Researcher: The binder covers a surface of helices, loops and strands on the PTS sugar transporter subunit IIA from Enorma phocaeensis, where hydrophobic side chains lie among charged ones.

The target is: MLQPELFARNVQLQGGPDAYIDYLGSLCIAGEFADEDFIRDVHLRERISSTAFTERLAIPHSIDTYAARSFIAVLHNDTSIPWGRHDVNFVLLIGIAREDMGYFRDVLDIIIELFSSVDDTMRLMQTDTFEEFLRAFTHDLG

The starting binder is: DRGYFKDLYKEFRENRDKLTTETFREIMQQLKYAKKNGYSFTFDDDDDDDDDDDDDDEDKYYLPKLLFDLTIFLYENPDEFSYDEKIAFFALF

Computed backbone of the complex, before any changes:
Amino acid sequence: MLQPELFARNVQLQGGPDAYIDYLGSLCIAGEFADEDFIRDVHLRERISSTAFTERLAIPHSIDTYAARSFIAVLHNDTSIPWGRHDVNFVLLIGIAREDMGYFRDVLDIIIELFSSVDDTMRLMQTDTFEEFLRAFTHDLG
Amino acid sequence: DRGYFKDLYKEFRENRDKLTTETFREIMQQLKYAKKNGYSFTFDDDDDDDDDDDDDDEDKYYLPKLLFDLTIFLYENPDEFSYDEKIAFFALF
Repeated sequence: MLQPELFARNVQLQGGPDAYIDYLGSLCIAGEFADEDFIRDVHLRERISSTAFTERLAIPHSIDTYAARSFIAVLHNDTSIPWGRHDVNFVLLIGIAREDMGYFRDVLDIIIELFSSVDDTMRLMQTDTFEEFLRAFTHDLG
Repeated sequence: DRGYFKDLYKEFRENRDKLTTETFREIMQQLKYAKKNGYSFTFDDDDDDDDDDDDDDEDKYYLPKLLFDLTIFLYENPDEFSYDEKIAFFALF
């Protein structure tokens, strides 16, 4: 579900979270992971409340639409971007296919654990390439 | 109550396979009450993290874990909740 075509590095945009959701969303649509209805639902979700729950991380997601294929689209920035009341270095746009809900529950636990640990977050901050990010992200899986 | 979100998360997690829409709505009411009574729903440290022990890191992510487990329950049961109920849930984030 982490894919190199869904990994963006050091992208700075104007227009706040909506611009970043559109950017990552366009990668997801081009890869056929999601459609425009899914991305519109992510925008609607973000407008209800900010998905920047922890320091350095936002996790945009849908209200009730499914992805065609489960994914995590990643933005990894050295320079933080404003997101709600926080400044984030990581944006993880998630999409879950209907059949992957049980599996993705475990994935969400891992994401929250990683970004609640200062040491793990700094380890992720130090990565540059998709392969380095993937290795650091999956290190605690096993 | 000490460890309110920790206890609520563990109860939810231990009964995941038996969770009903009634239980979901009860948890929502508890979260609404906690928010109205000034419980912080922020997850970040604000740089005043005074419990750097690894054992204490769990306390700051139990609320997000609970909220995402409830989100997955919502996704698994799309016909059990009105759109207004879904909006009300996400407003708790």

What are the comparisons based on?

Modeller: Each effect comes from a computed assessment of a predicted interface, so neither structures nor outcomes are measured. Every mutant is made from the best design so far and compared with it.

Researcher: What does R16F/K65S/Y75F do to the binder?

Modeller: Predicted affinity is far lower. In helix 3, F75 lacks the tyrosine hydroxyl and loses the hydrogen bonds to target S62, while S65 gives up the salt bridge to target E113. F16 still lies against target R105. Either polar loss could matter.

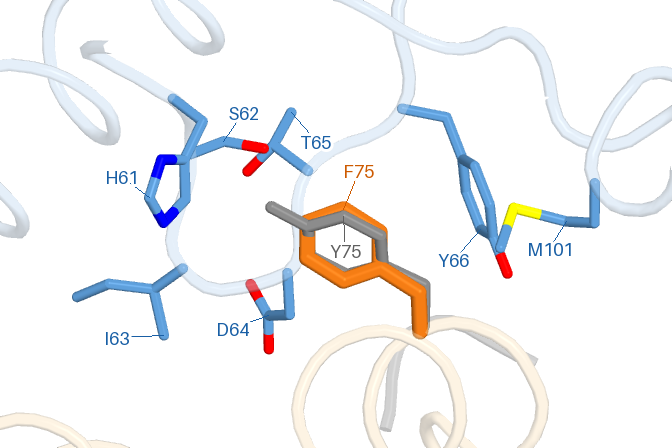
Y75F is shown with the old side chain gray, the new one orange, and target residues, including S62, D64 and M101, blue. These views use one predicted model apiece and draw its polar contacts as dashes; only those that persist from model to model count as bonds in the text.

Researcher: And D45N/F68I/E76R?

Modeller: This mutant has lower predicted affinity. Binder F68 touches target F53, I59, H61, L108 and I112, whereas the smaller isoleucine reaches only L108 and I112, probably underfilling that patch. Reversing the charge at 76 also removes a salt bridge to target R105. Position 45 has no stable contact either way.

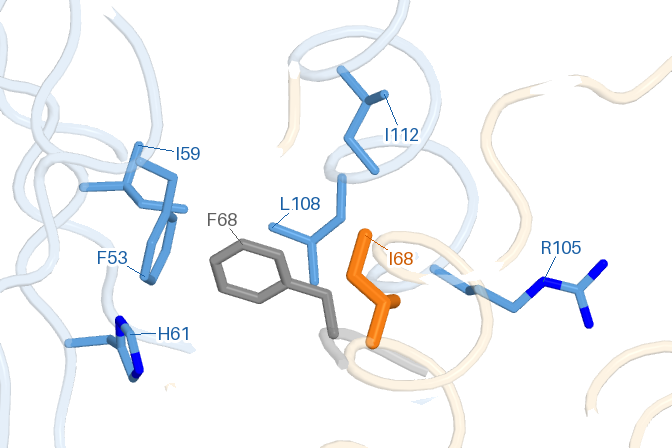
F68I is shown among target F53, I59, H61, L108 and I112.

Researcher: What about F43Y/D44T/K86H?

Modeller: Predicted affinity is about the same. The binder loop carrying 43 and 44 trades target F53 and T54 for target R85 and H86, perhaps an even exchange. The binder's new histidine still rests on target I63 and D64, though without the lysine's salt bridge.

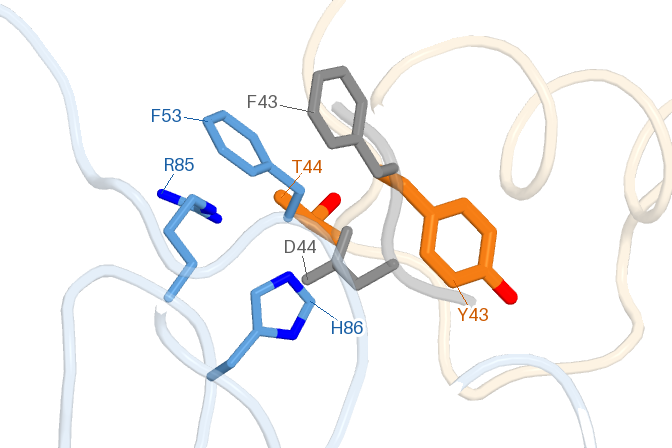
F43Y/D44T appears near target F53, R85 and H86, with the old binder laid onto the new pose.

Researcher: How does Y83Q/A91L/F93M fare?

Modeller: It leaves predicted affinity essentially unchanged. In helix 4, Q83 largely withdraws from target I63, while the larger L91 settles against target I48. M93 keeps the phenylalanine's contact with target F53.

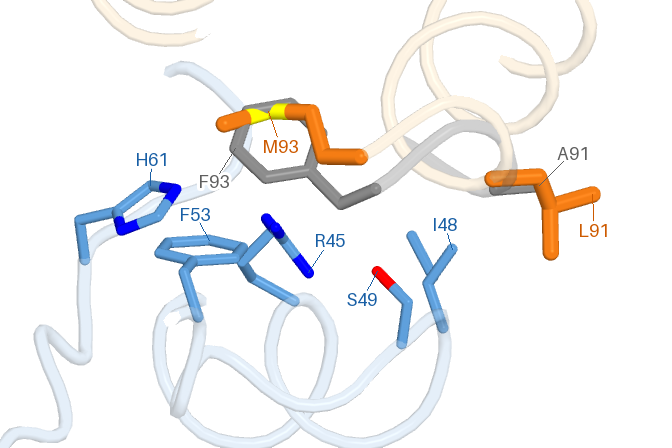
F93M and A91L are drawn with target R45, I48 and F53.

Researcher: And F43L/Y75L/Y83Q?

Modeller: Predicted affinity is much lower, and the binder shifts position. L75 touches target H61 in place of the tyrosine's network around target S62, and L43 loses the backbone hydrogen bond to target F53. A new hydrogen bond from Q83 to target D64 apparently does not compensate.

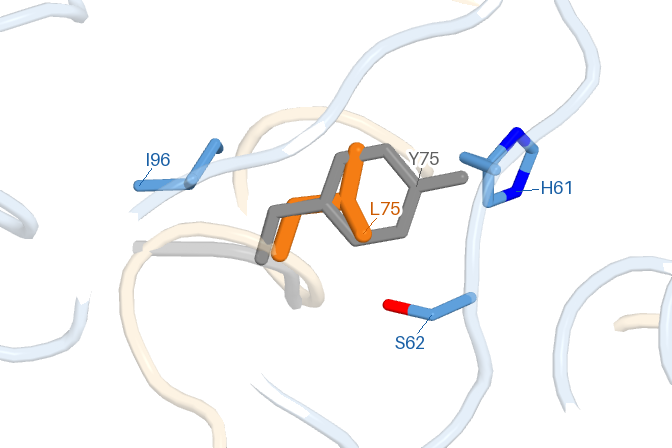
Y75L appears near target H61, S62 and I96, with the old binder laid onto the new pose.

Researcher: What follows from Y9R/R13G/F93Y?

Modeller: Far lower predicted affinity. The salt bridge to target D109 passes from binder 13 to R9, which also sits near the positive target R105, and glycine may loosen helix 1. Y93 adds contact with target R45, but binder Y75 loses a hydrogen bond to target S62.

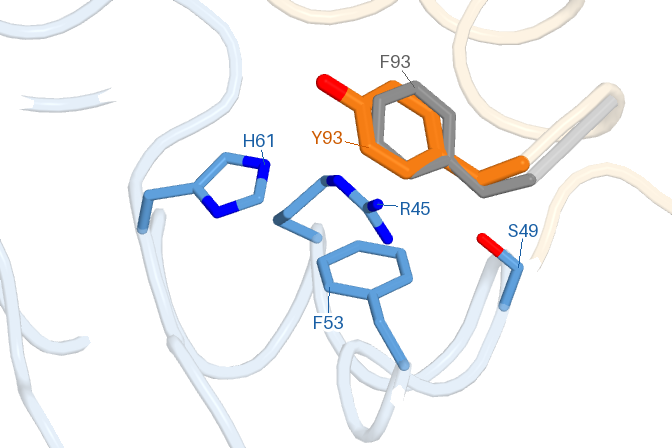
F93Y is shown beside target R45, S49, F53 and H61.

Researcher: How about D57S/Y75H/I87M?

Modeller: Here too, predicted affinity is far lower. The shorter H75 bonds to the backbone of target I63 but loses target S62 and I96, a plausible cost in this design. M87 keeps contact with target I48, and position 57 has no lasting partner before or after.

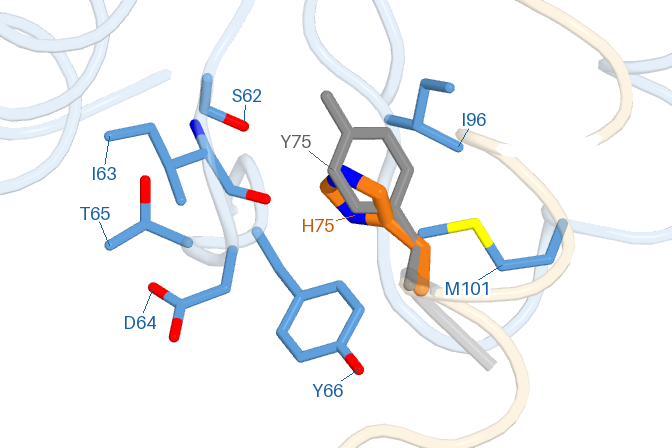
Y75H is drawn among target S62, I63, D64, Y66 and I96.

Researcher: And E14R/T20N/P64F?

Modeller: There is little change in predicted affinity. F64 meets target F53 where proline met target I112, swapping one hydrophobic contact for another. Positions 14 and 20 stay outside the interface. Binder Y75 again loses a hydrogen bond to target S62, so that loss alone need not be costly.

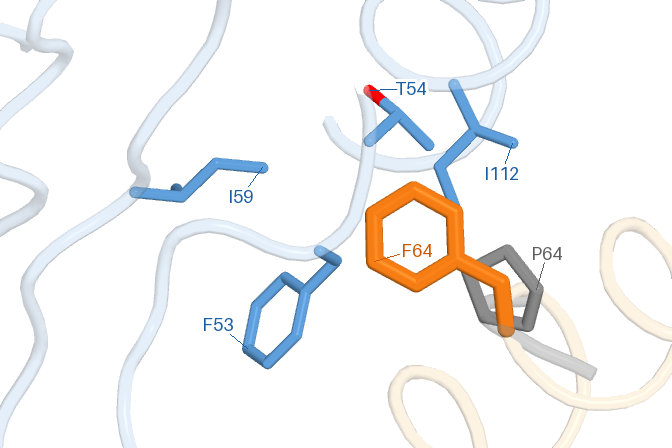
P64F is shown with target F53, T54, I59 and I112.

Researcher: What does P64R/I72L/P78K do?

Modeller: Predicted affinity is higher, and this becomes the best design so far. R64 and K78 donate hydrogen bonds to the backbones of target F53 and D64, respectively, which proline cannot do. Removing prolines may also steady helix 3. L72 keeps target L108 and exchanges target M101 for R105. No single mutation can take the credit.

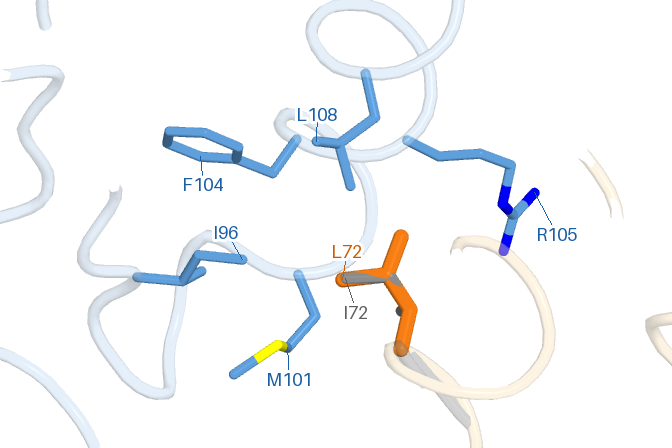
I72L appears among target M101, F104, R105 and L108.

Researcher: From that design, what about E76F/K78Y/F90K?

Modeller: Predicted affinity is far lower, and the binder cannot be placed reliably, so its new contacts are unknown. Binder F90 had rested on target R45, I48 and I63, where lysine would plausibly be disfavored by both the positive charge and the hydrophobic surface. The other mutations put contacts with target M101 and D64 at risk.

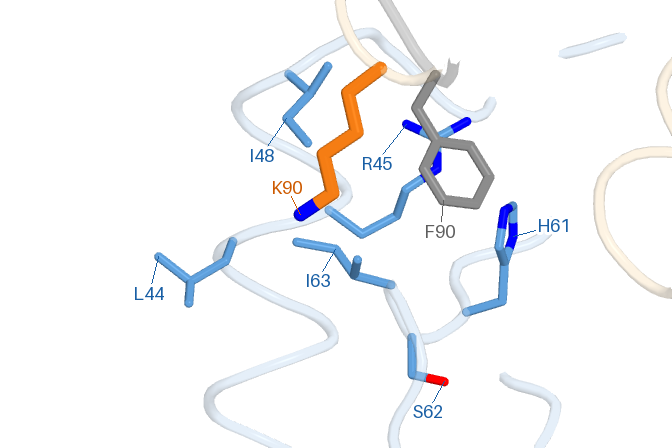
F90K appears near target R45, I48 and I63, with the mutant laid onto the earlier design's pose.

Researcher: And Y9K/D46H/Y61T?

Modeller: Predicted affinity holds roughly level. T61 gives up the tyrosine's broad contact with target I112, E113 and S116 for a hydrogen bond to that serine. K9 gains a salt bridge to target D109, possibly offsetting the loss. Position 46 remains without a regular partner.

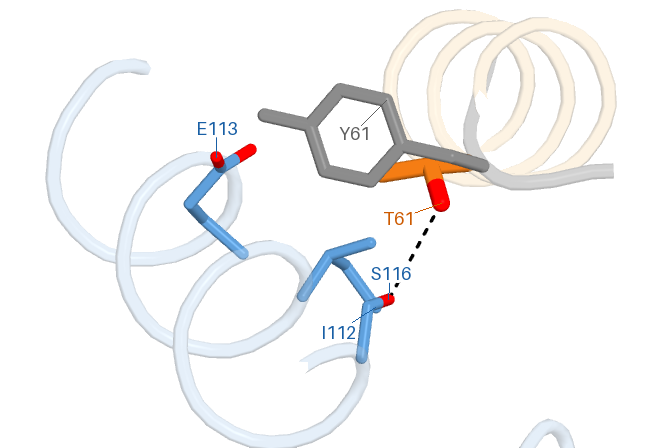
Y61T is drawn beside target I112, E113 and S116.

Researcher: How does T42E/L72A/K86R compare?

Modeller: Its predicted affinity is much lower. A72 no longer reaches target L108, which both isoleucine and leucine touched, suggesting a gap in the hydrophobic interface. Binder R13 also loses its salt bridge to target D109. The drop comes although E42 pairs with target R85 and R86 preserves the bridge to target D64.

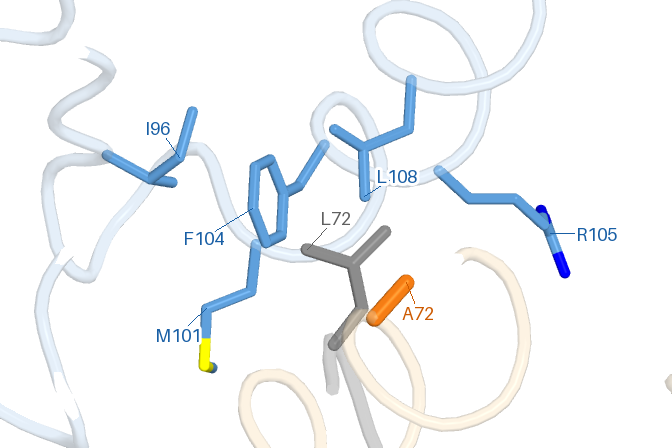
L72A is shown among target M101, F104, R105 and L108.

Researcher: What about D45S/F68H/E76D?

Modeller: The result is far lower predicted affinity, with no dependable pose to read contacts from. Histidine may be too polar for the patch that binder F68 filled around target F53, I59 and L108. However, D45 had touched target E55, and E76 target M101, so their replacements could contribute.

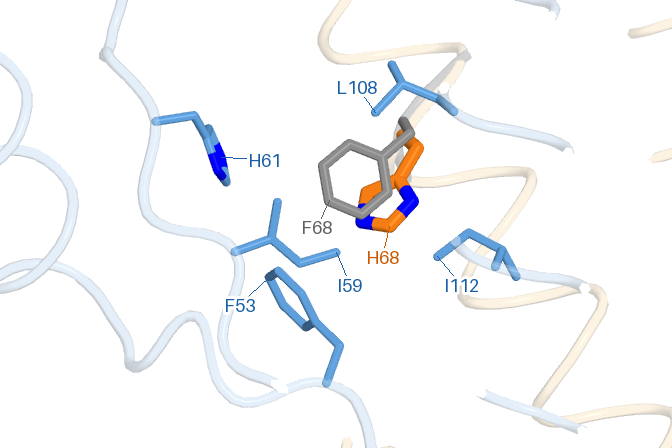
F68H appears near target F53, I59 and L108, with the mutant laid onto the earlier design's pose.

Researcher: And D44A/Y61K/L67Y?

Modeller: These give higher predicted affinity and are carried forward together. A44 trades a salt bridge to target R85 for close contact with target F53, T54 and H86. K61 pairs with the acidic target E113. Y67 retains the leucine's contact with target F53 and adds hydrogen bonds to target R45 and H61, so a ring with a hydroxyl seems suited to this mixed surface.

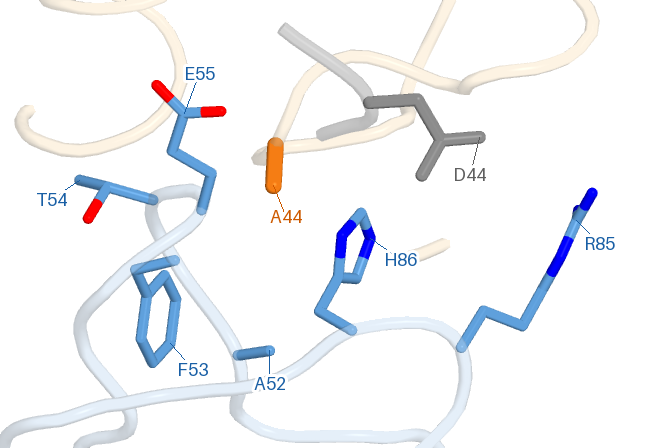
D44A is drawn with target F53, T54, R85 and H86.

Researcher: What does E14R/F43L/Y75L do on that background?

Modeller: Predicted affinity stays about the same. L75 loses the hydrogen bonds to target S62 but remains against target D64, Y66, I96 and M101. L43 still touches target F53, and position 14 stays clear. F43L/Y75L accompanied a large drop earlier, alongside Y83Q. Perhaps the contacts gained since then hold the binder in place.

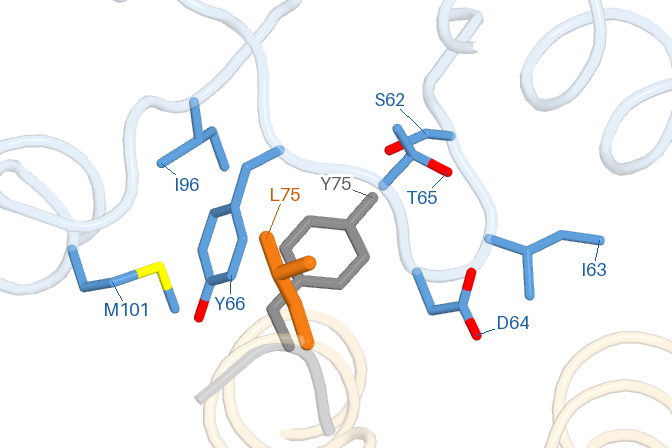
Y75L is shown among target S62, D64, Y66, I96 and M101.

Researcher: And T42D/D45G/I87V?

Modeller: No real difference emerges in predicted affinity. The smaller V87 still reaches target I48, and G45 only grazes the target. D42 gains a salt bridge to target R85, while helix 1 loses polar links to target D106 and D109.

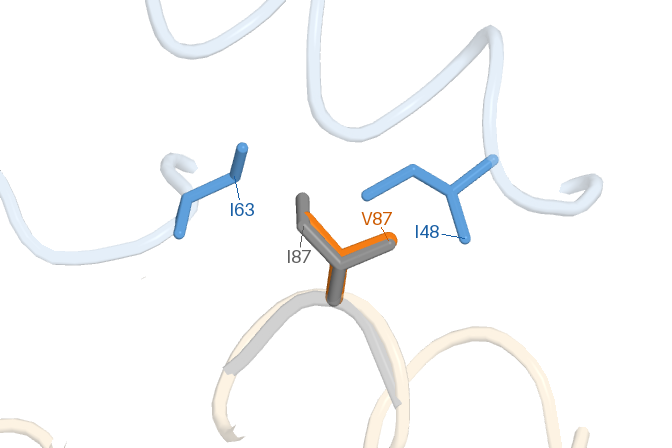
I87V appears beside target I48 and I63.

Researcher: Which design comes out best overall?

Modeller: The one combining P64R/I72L/P78K with D44A/Y61K/L67Y. Its predicted affinity is higher than the starting binder's, and its interface is modelled with confidence.

Its sequence is: DRGYFKDLYKEFRENRDKLTTETFREIMQQLKYAKKNGYSFTFADDDDDDDDDDDDDEDKKYLRKLYFDLTLFLYENKDEFSYDEKIAFFALF

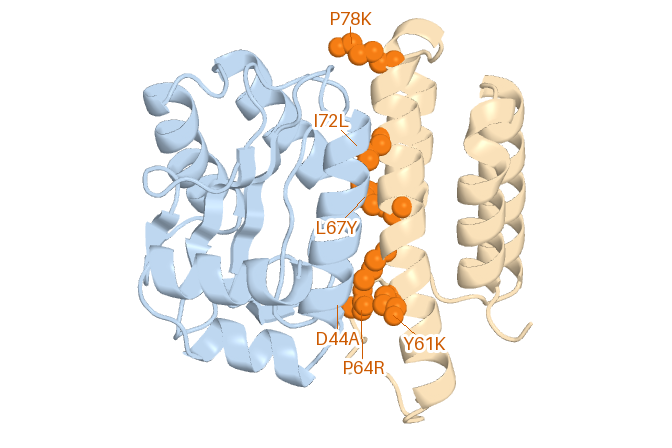
The whole final complex shows the target in pale blue and the binder in pale orange, with side chains that differ from the start as orange spheres.

Researcher: What does this target want from a binder?

Modeller: Since the mutations came in groups, each position's role is an inference. The predictions favor a hydrophobic center: phenylalanine at binder 68 against target F53, I59, L108 and I112, leucine or isoleucine at 72 reaching target L108, and phenylalanine at 90 over target I48 and I63. Tyrosine at 75 is the safest partner for the target loop around S62, although leucine is tolerated in the final background.

Around that center, they favor hydrogen bond donors at binder R64, Y67 and K78, a small A44, and positive side chains at 13, 61 and 65 facing target D106, D109 and E113. They argue against smaller or more polar residues at binder 68, alanine at 72, lysine at 90 and glycine at 13. An extra salt bridge at the rim is not expected to make up for lost packing in the center.